The target is archease: MGGRSAPPAAQNAINASCMMFAIGPRRKSTGNEIQMSERYETLEHTADIMIRAFGSTLEECMENAAYGMFDQMADLSSVEPVREYSLEVEGDDPAQLMVDLLSELLYLHDTEFVLLSEFKVKYDREVLNLTARGEPVDKNRHEMRAAIKAVSYHALEVSPDKGYATVLFDA

The starting minibinder is: GAREARLRFLARQMEYGVLSPEQVELTLEMVEALNRGAREAFDEAYRRAEERGYDARHIVTVARVIRRAARR

Structure prediction before any mutation:
Amino acid sequence: MGGRSAPPAAQNAINASCMMFAIGPRRKSTGNEIQMSERYETLEHTADIMIRAFGSTLEECMENAAYGMFDQMADLSSVEPVREYSLEVEGDDPAQLMVDLLSELLYLHDTEFVLLSEFKVKYDREVLNLTARGEPVDKNRHEMRAAIKAVSYHALEVSPDKGYATVLFDA
Amino acid sequence: GAREARLRFLARQMEYGVLSPEQVELTLEMVEALNRGAREAFDEAYRRAEERGYDARHIVTVARVIRRAARR
């Protein structure tokens, strides 16, 4: 288990000028803490986020990497899996497929404002199909965490034969 | 529309500092080349990305995401 990564630039949007009030600090928690679960663990890295997603198959590694990516962006325990989303990517290189899949999901998150908490991946004959479930972001119910800007190729490893994949996110 | 969403995504990538304006131009060139099946134009954009010291694989990934989104 690694230590924790350095925090990103601290700051939520709360203006620290003299508030007329009543303001306790509204500190946005960064995604610096080490997390572990049955699906993934975070690894120590600089300001970026690196996860190790567990899985004995390519599909399981991808399902758990997708879960880990979204869990860095919001507390997924509050995300109800009530809407379904589907996507497809093609290819024969597991590492490229992982980057493509996670990049598609990040695009979906950024453009449709959704949080996804359940993932099912099937890979057959060079076609990867993902079904995901979640819901639109609700600022009253969802605890938002780090913003992920991009999926990185740096230090990428997809090794279901070793029981994991490792993915770095630019945060 | 969907085209507007794709453009807003690219604009946000520039705001984040993930892609420079030149990298966005290269991304769009790659998307256009992929749509036309113009292998030489794609290879030229890739080579230019490398000559500028950009991560050409990342630019290709973004181009592929944009292209798939347009085809949906």

All structures and binding effects here are inferred by computation rather than observed in an experiment.

The first step, F9R+A69I, is predicted to diminish binding sharply. In the starting design, our baseline, binder Phe9 in helix 1 rests against target Tyr107, Asp110 and Thr111, and binder Ala69 in helix 4 meets the same tyrosine. The variant cannot be placed reliably on the target. Losing the aromatic ring, crowding the tyrosine with isoleucine, or both could be responsible.

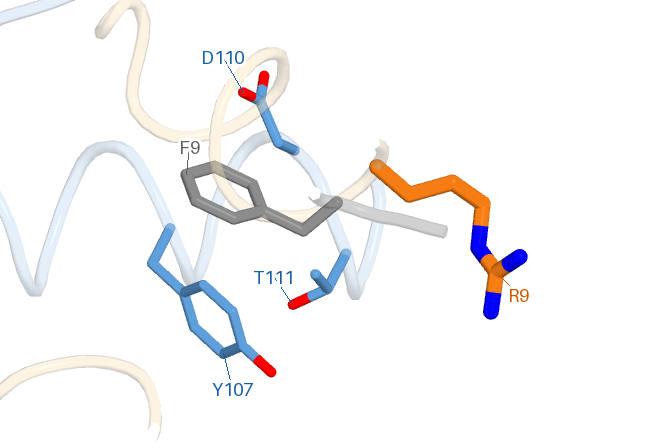
Binder mutation F9R beside target Tyr107, Asp110 and Thr111, with the old side chain gray, the new one orange and target residues blue. The close-ups each come from a single predicted structure, whose polar contacts are dashed; the discussion ignores those that don't recur across predictions.

With R6K+F9W, predicted binding is greatly diminished. Binder residue 6 only grazes target Tyr107 either way. Trp9 keeps the phenylalanine's contacts and adds a hydrogen bond to target Asp110, but binder Gln13 loses its hydrogen bond to the target's Lys149 backbone, and binder Arg72 its salt bridge to target Glu104. The local gain may come at the expense of the wider fit.

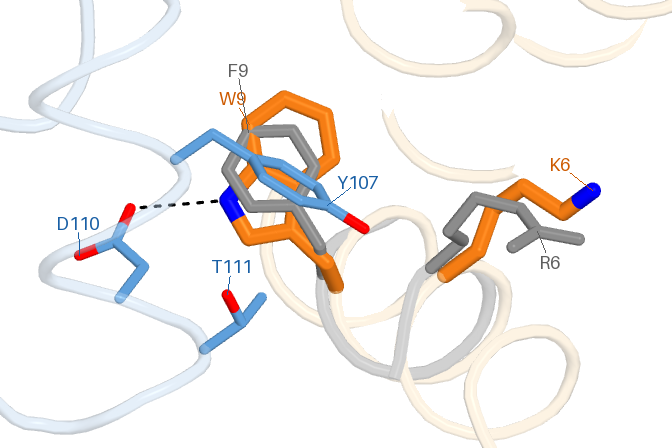
R6K+F9W with target Tyr107, Asp110 and Thr111.

L10F+A11R leaves predicted binding essentially unchanged. Neither helix 1 position holds a consistent contact with the target before or after, which may be why larger side chains are tolerated. Binder Phe9 stops touching target Asp110, at no evident net cost. The baseline stays as it is.

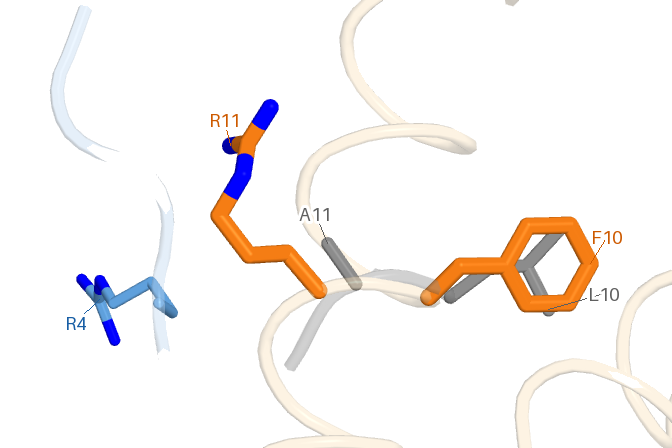
L10F+A11R with target Arg4.

Next, R6L+V65A is predicted to diminish binding severely, and no dependable binding mode emerges. Binder Arg6 is marginal to the interface, whereas Val65 in helix 4 nestles against target Ser103, Glu104 and Tyr107. Alanine could leave that space underfilled, although the effect of replacing the arginine cannot be separated out.

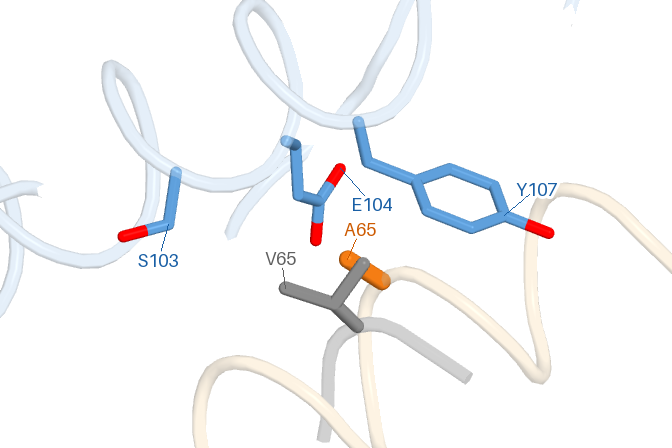
V65A with target Ser103, Glu104 and Tyr107.

Q13E+V65A is expected to diminish binding heavily, leaving the binder's position uncertain. Besides trimming the valine again, it changes the binder glutamine that hydrogen-bonds to the backbone of target Lys149. Glutamate has a similar shape, but is charged and lacks the amide's donor group. Both V65A variants fare badly, which suggests, without proving, that the valine matters.

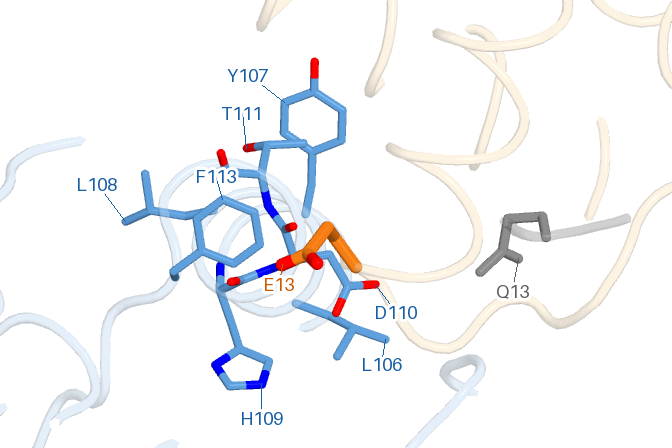
Q13E with target residues including Tyr107, Asp110 and Thr111.

For Q13M+R68K, the prediction is strongly diminished binding, with no trustworthy complex. Methionine cannot reproduce the glutamine's hydrogen bond. In the baseline, binder Arg68 in helix 4 lies against target Val89 and forms salt bridges with Asp100 and Glu104. Lysine keeps the charge, but may not span those carboxylates as arginine's broad guanidinium group can.

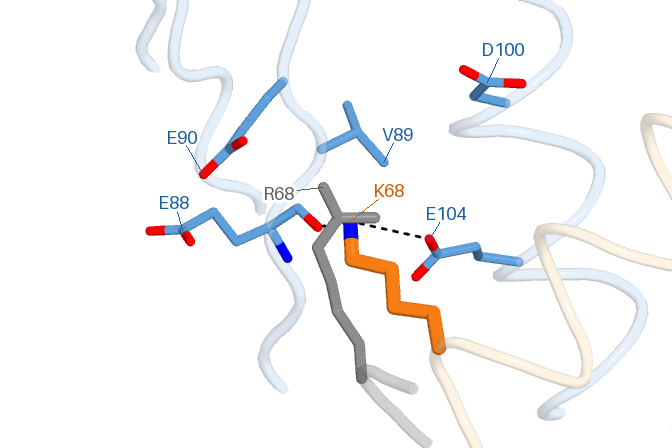
R68K with target Val89, Asp100, Glu104 and their neighbours.

Y16S+H58F diminishes predicted binding by a wide margin. Binder Tyr16 in helix 1 normally leans on target Lys149, a contact serine is probably too short to keep. Binder His58 in helix 4 only brushes target Ala150, Val151 and Tyr153, and phenylalanine puts a larger, nonpolar ring there. The variant's placement is too uncertain to read new contacts from.

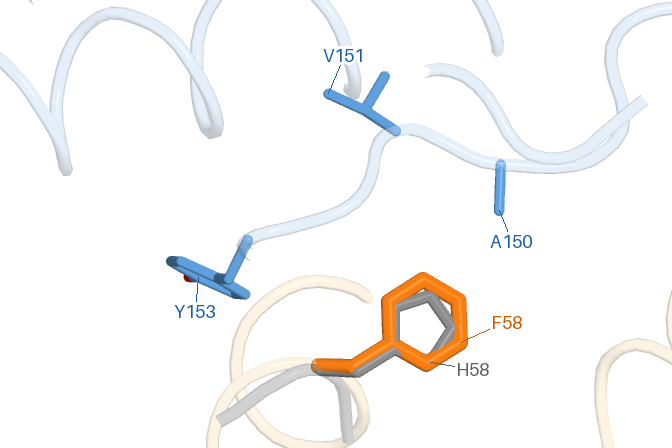
H58F with target Ala150, Val151 and Tyr153.

The step A5E+R72S is predicted to diminish binding drastically and gives no settled arrangement of the chains. In the baseline, the binder's small Ala5 in helix 1 sits against target Thr111, while its terminal Arg72 pairs with target Glu104. Glutamate brings bulk and negative charge near an already acidic surface, and serine cannot form the salt bridge, so either could hurt.

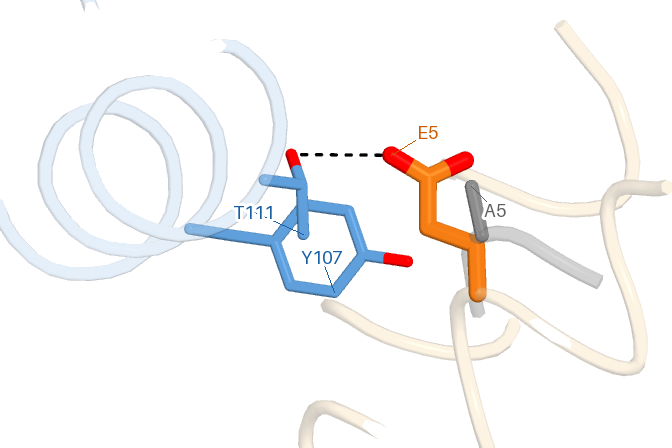
A5E with target Tyr107 and Thr111.

F9Y+A11R is predicted to diminish binding. Binder Tyr9 still covers target Tyr107, Asp110 and Thr111, and Arg11 stays off the interface, but the binder shifts. Since A11R was tolerated alongside L10F, the added hydroxyl is the likelier cause, though the contacts do not show why.

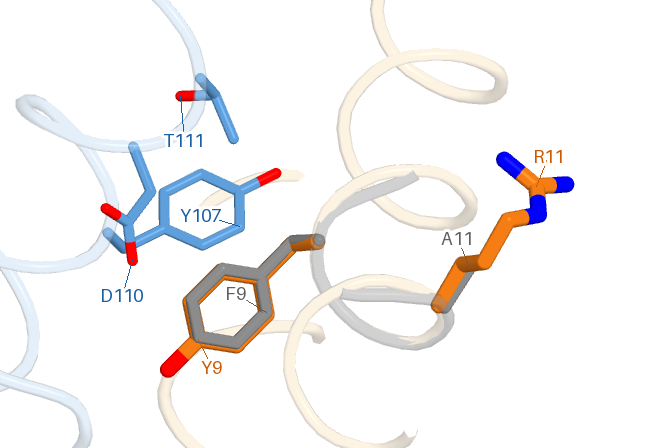
F9Y+A11R with target Tyr107, Asp110 and Thr111.

Modelled binding is much diminished by F9I+R64Y, and the binder finds no convincing position. Isoleucine replaces the flat ring lying against target Tyr107 with a branched aliphatic group. In helix 4, tyrosine removes the charge behind binder Arg64's salt bridge to target Asp100. Both shape and charge complementarity may suffer.

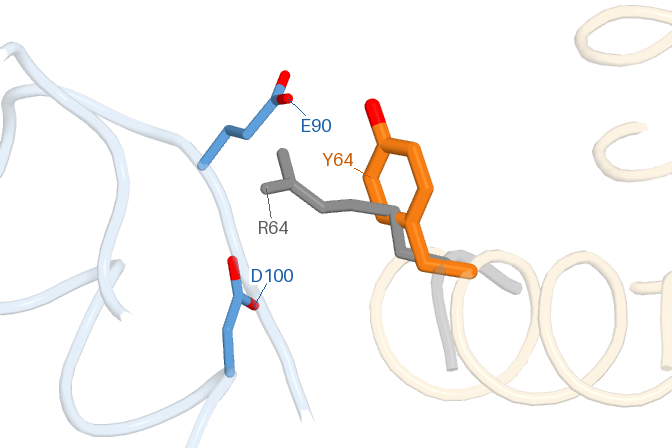
R64Y with target Glu90 and Asp100.

Y16D+R57W is expected to diminish binding steeply. Binder Asp16 could in principle pair with target Lys149, but it gives up the tyrosine's broad contact surface. Binder Arg57 in helix 4 lies along target Tyr153, where rigid tryptophan may fit less easily. Without a reliable structure of the variant complex, both explanations are tentative.

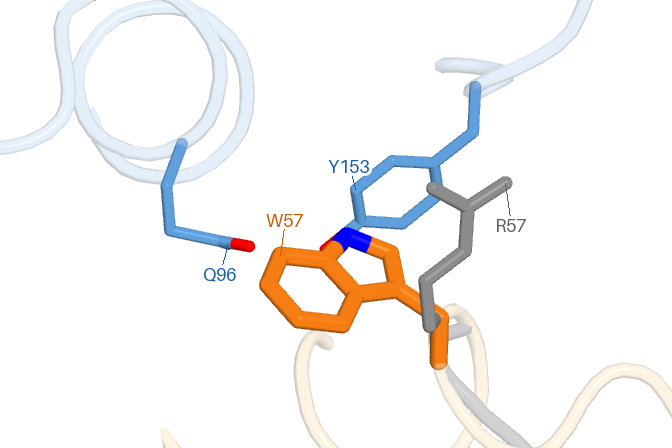
R57W with target Gln96 and Tyr153.

With R6V+V18D, computed binding is greatly diminished and the docking is unresolved. Binder Val18, in the loop after helix 1, tucks against target Lys149 and Ala150. Burying aspartate there would probably cost favorable interactions with water, despite the nearby lysine. The loss of binder Arg6 may also contribute.

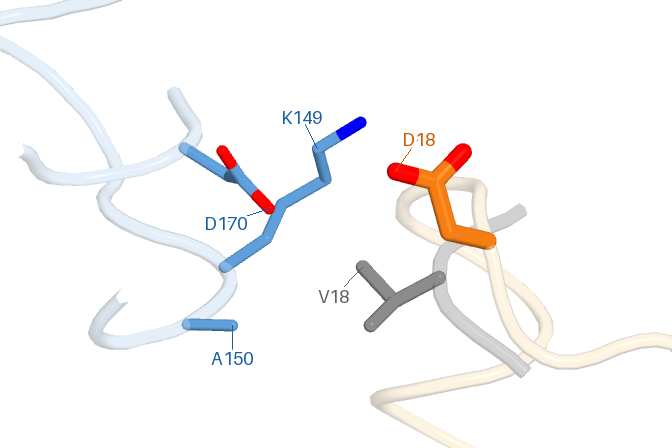
V18D with target Lys149, Ala150 and Asp170.

I66L+R67W is predicted to boost binding. In helix 4, binder Ile66 hardly reaches target Tyr107, but Leu66 settles against it as the binder shifts. Leucine branches farther from the backbone, which may suit the approach to this ring. Binder residue 67 has no lasting target contact as arginine or tryptophan, though an indirect contribution is possible. Both mutations enter the baseline.

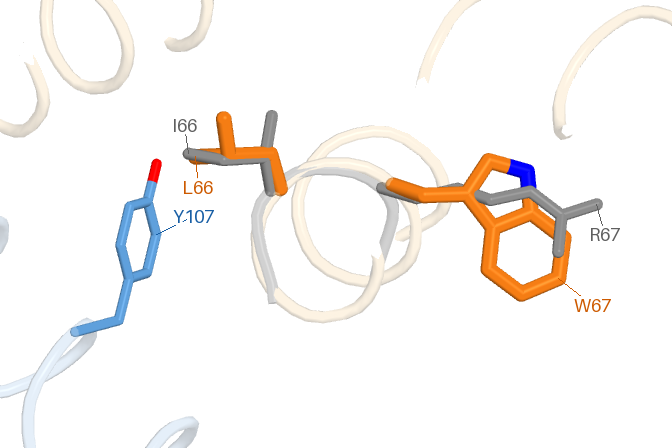
I66L+R67W with target Tyr107.

On that background, G1S+N35S boosts predicted binding. Neither the binder's N-terminal residue nor position 35 in helix 2 engages the target consistently, before or after. The binder sits somewhat differently, but direct contacts do not explain the gain. Both serines are carried forward.

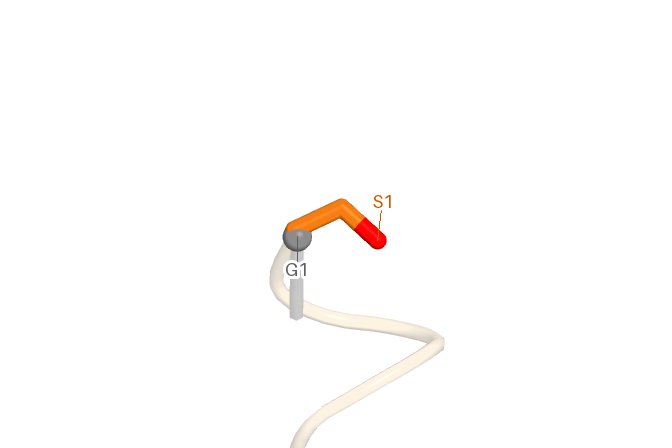
G1S, with no target residue near enough to draw.

Y16Q+I59L is expected to diminish binding relative to this baseline. Binder Gln16 still touches target Lys149, though without an aromatic face, and position 59 in helix 4 remains off the interface. As the binder moves, its Phe42 meets target Ala10 and its Arg12 stops resting against target Asp110. Every variant replacing Tyr16 has fared worse, but always with a second mutation present.

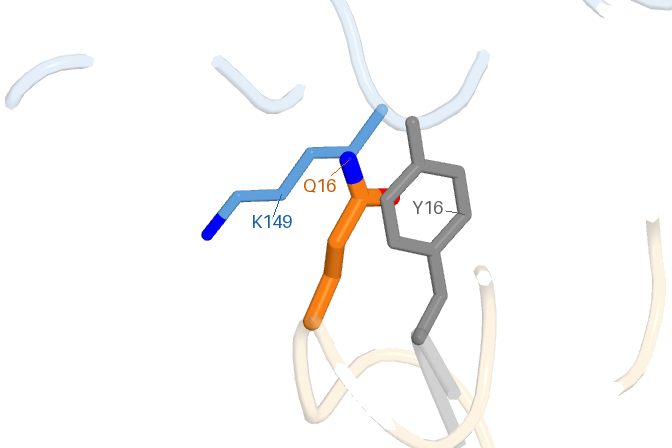
Y16Q with target Lys149.

For H58N+L66F, binding is predicted to diminish sharply. Binder Asn58 skims target Val151 and Tyr153 but no longer Ala150, while Phe66 stays on target Tyr107. The binder repositions, so that its Arg64 touches target Gln96 and its Arg68 hydrogen-bonds to the target's Glu88 backbone. However, binder Thr61 loses its hydrogen bond to target Tyr153. Either mutation might be pushing helix 4 out of a more favorable alignment.

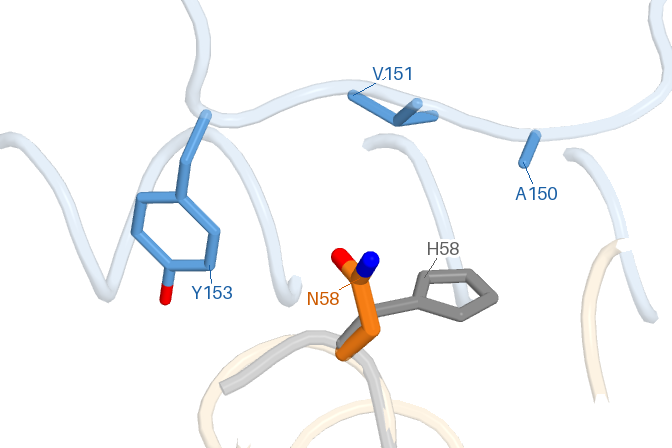
H58N with target Ala150, Val151 and Tyr153.

Y46F+V60A is predicted to boost binding. Binder position 46 in helix 3 loses a hydroxyl and position 60 in helix 4 shrinks, with neither in steady contact with the target before or after. Neighbouring binder Thr61 now presses against target Val99 and Asp100 and hydrogen-bonds to the latter, although binder Arg12 loses its packing against target Asp110. A small adjustment within the binder may present the threonine better. Both mutations are kept.

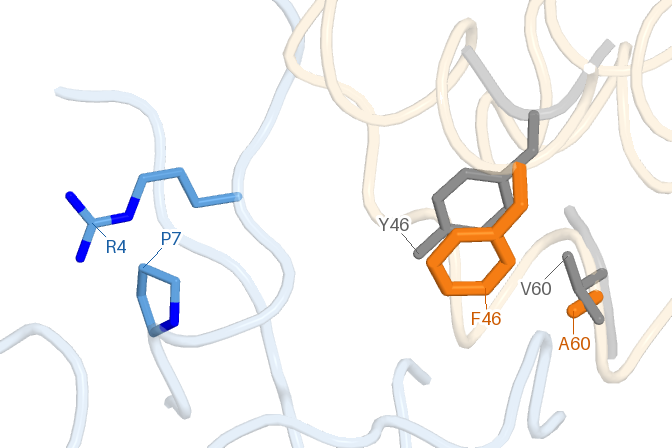
Y46F+V60A with target Arg4 and Pro7.

The best design overall carries G1S+N35S+Y46F+V60A+I66L+R67W. It has a confidently modelled interface, and together its mutations are predicted to boost binding greatly over the start.

Its sequence is: SAREARLRFLARQMEYGVLSPEQVELTLEMVEALSRGAREAFDEAFRRAEERGYDARHIATVARVLWRAARR

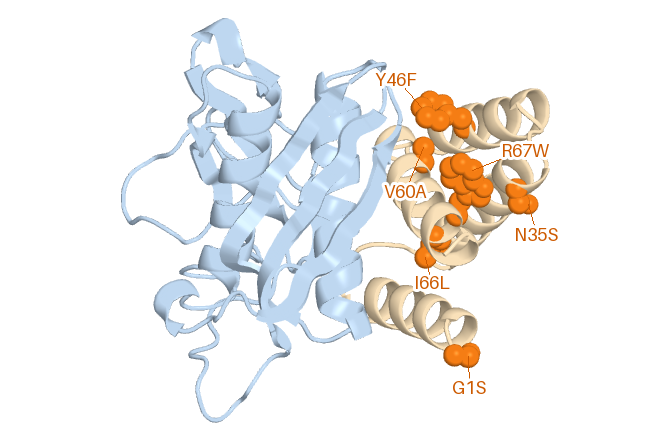
The final complex, with the target pale blue, the binder pale orange and side chains that differ from the start as orange spheres.

Against this target, the predictions favor a closely fitted nonpolar surface around Tyr107, supplied by binder Phe9, Val65, Leu66 and Ala69, with a small Ala5 beside target Thr111. They also favor arginines facing the target's acidic residues: binder Arg64 and Arg68 at Asp100, Arg68 and Arg72 at Glu104, and Arg12 at Asp110. Around target Lys149, the preferred binder residues are Gln13 for its hydrogen bond to the backbone, aromatic Tyr16 and nonpolar Val18. Binder Thr61 offers hydrogen bonds to target Asp100 and Tyr153, while binder Arg57 lies against that tyrosine.

Because mutations come in pairs, individual blame is uncertain, but the predictions disfavor variants that replace the binder's Phe9, Gln13 or Tyr16, shrink Val65, put acids at positions 5 or 18, or give up salt-bridging arginines, even for lysine. They favor keeping those contacts intact and refining the fit from the edge of the interface and the scaffold behind it.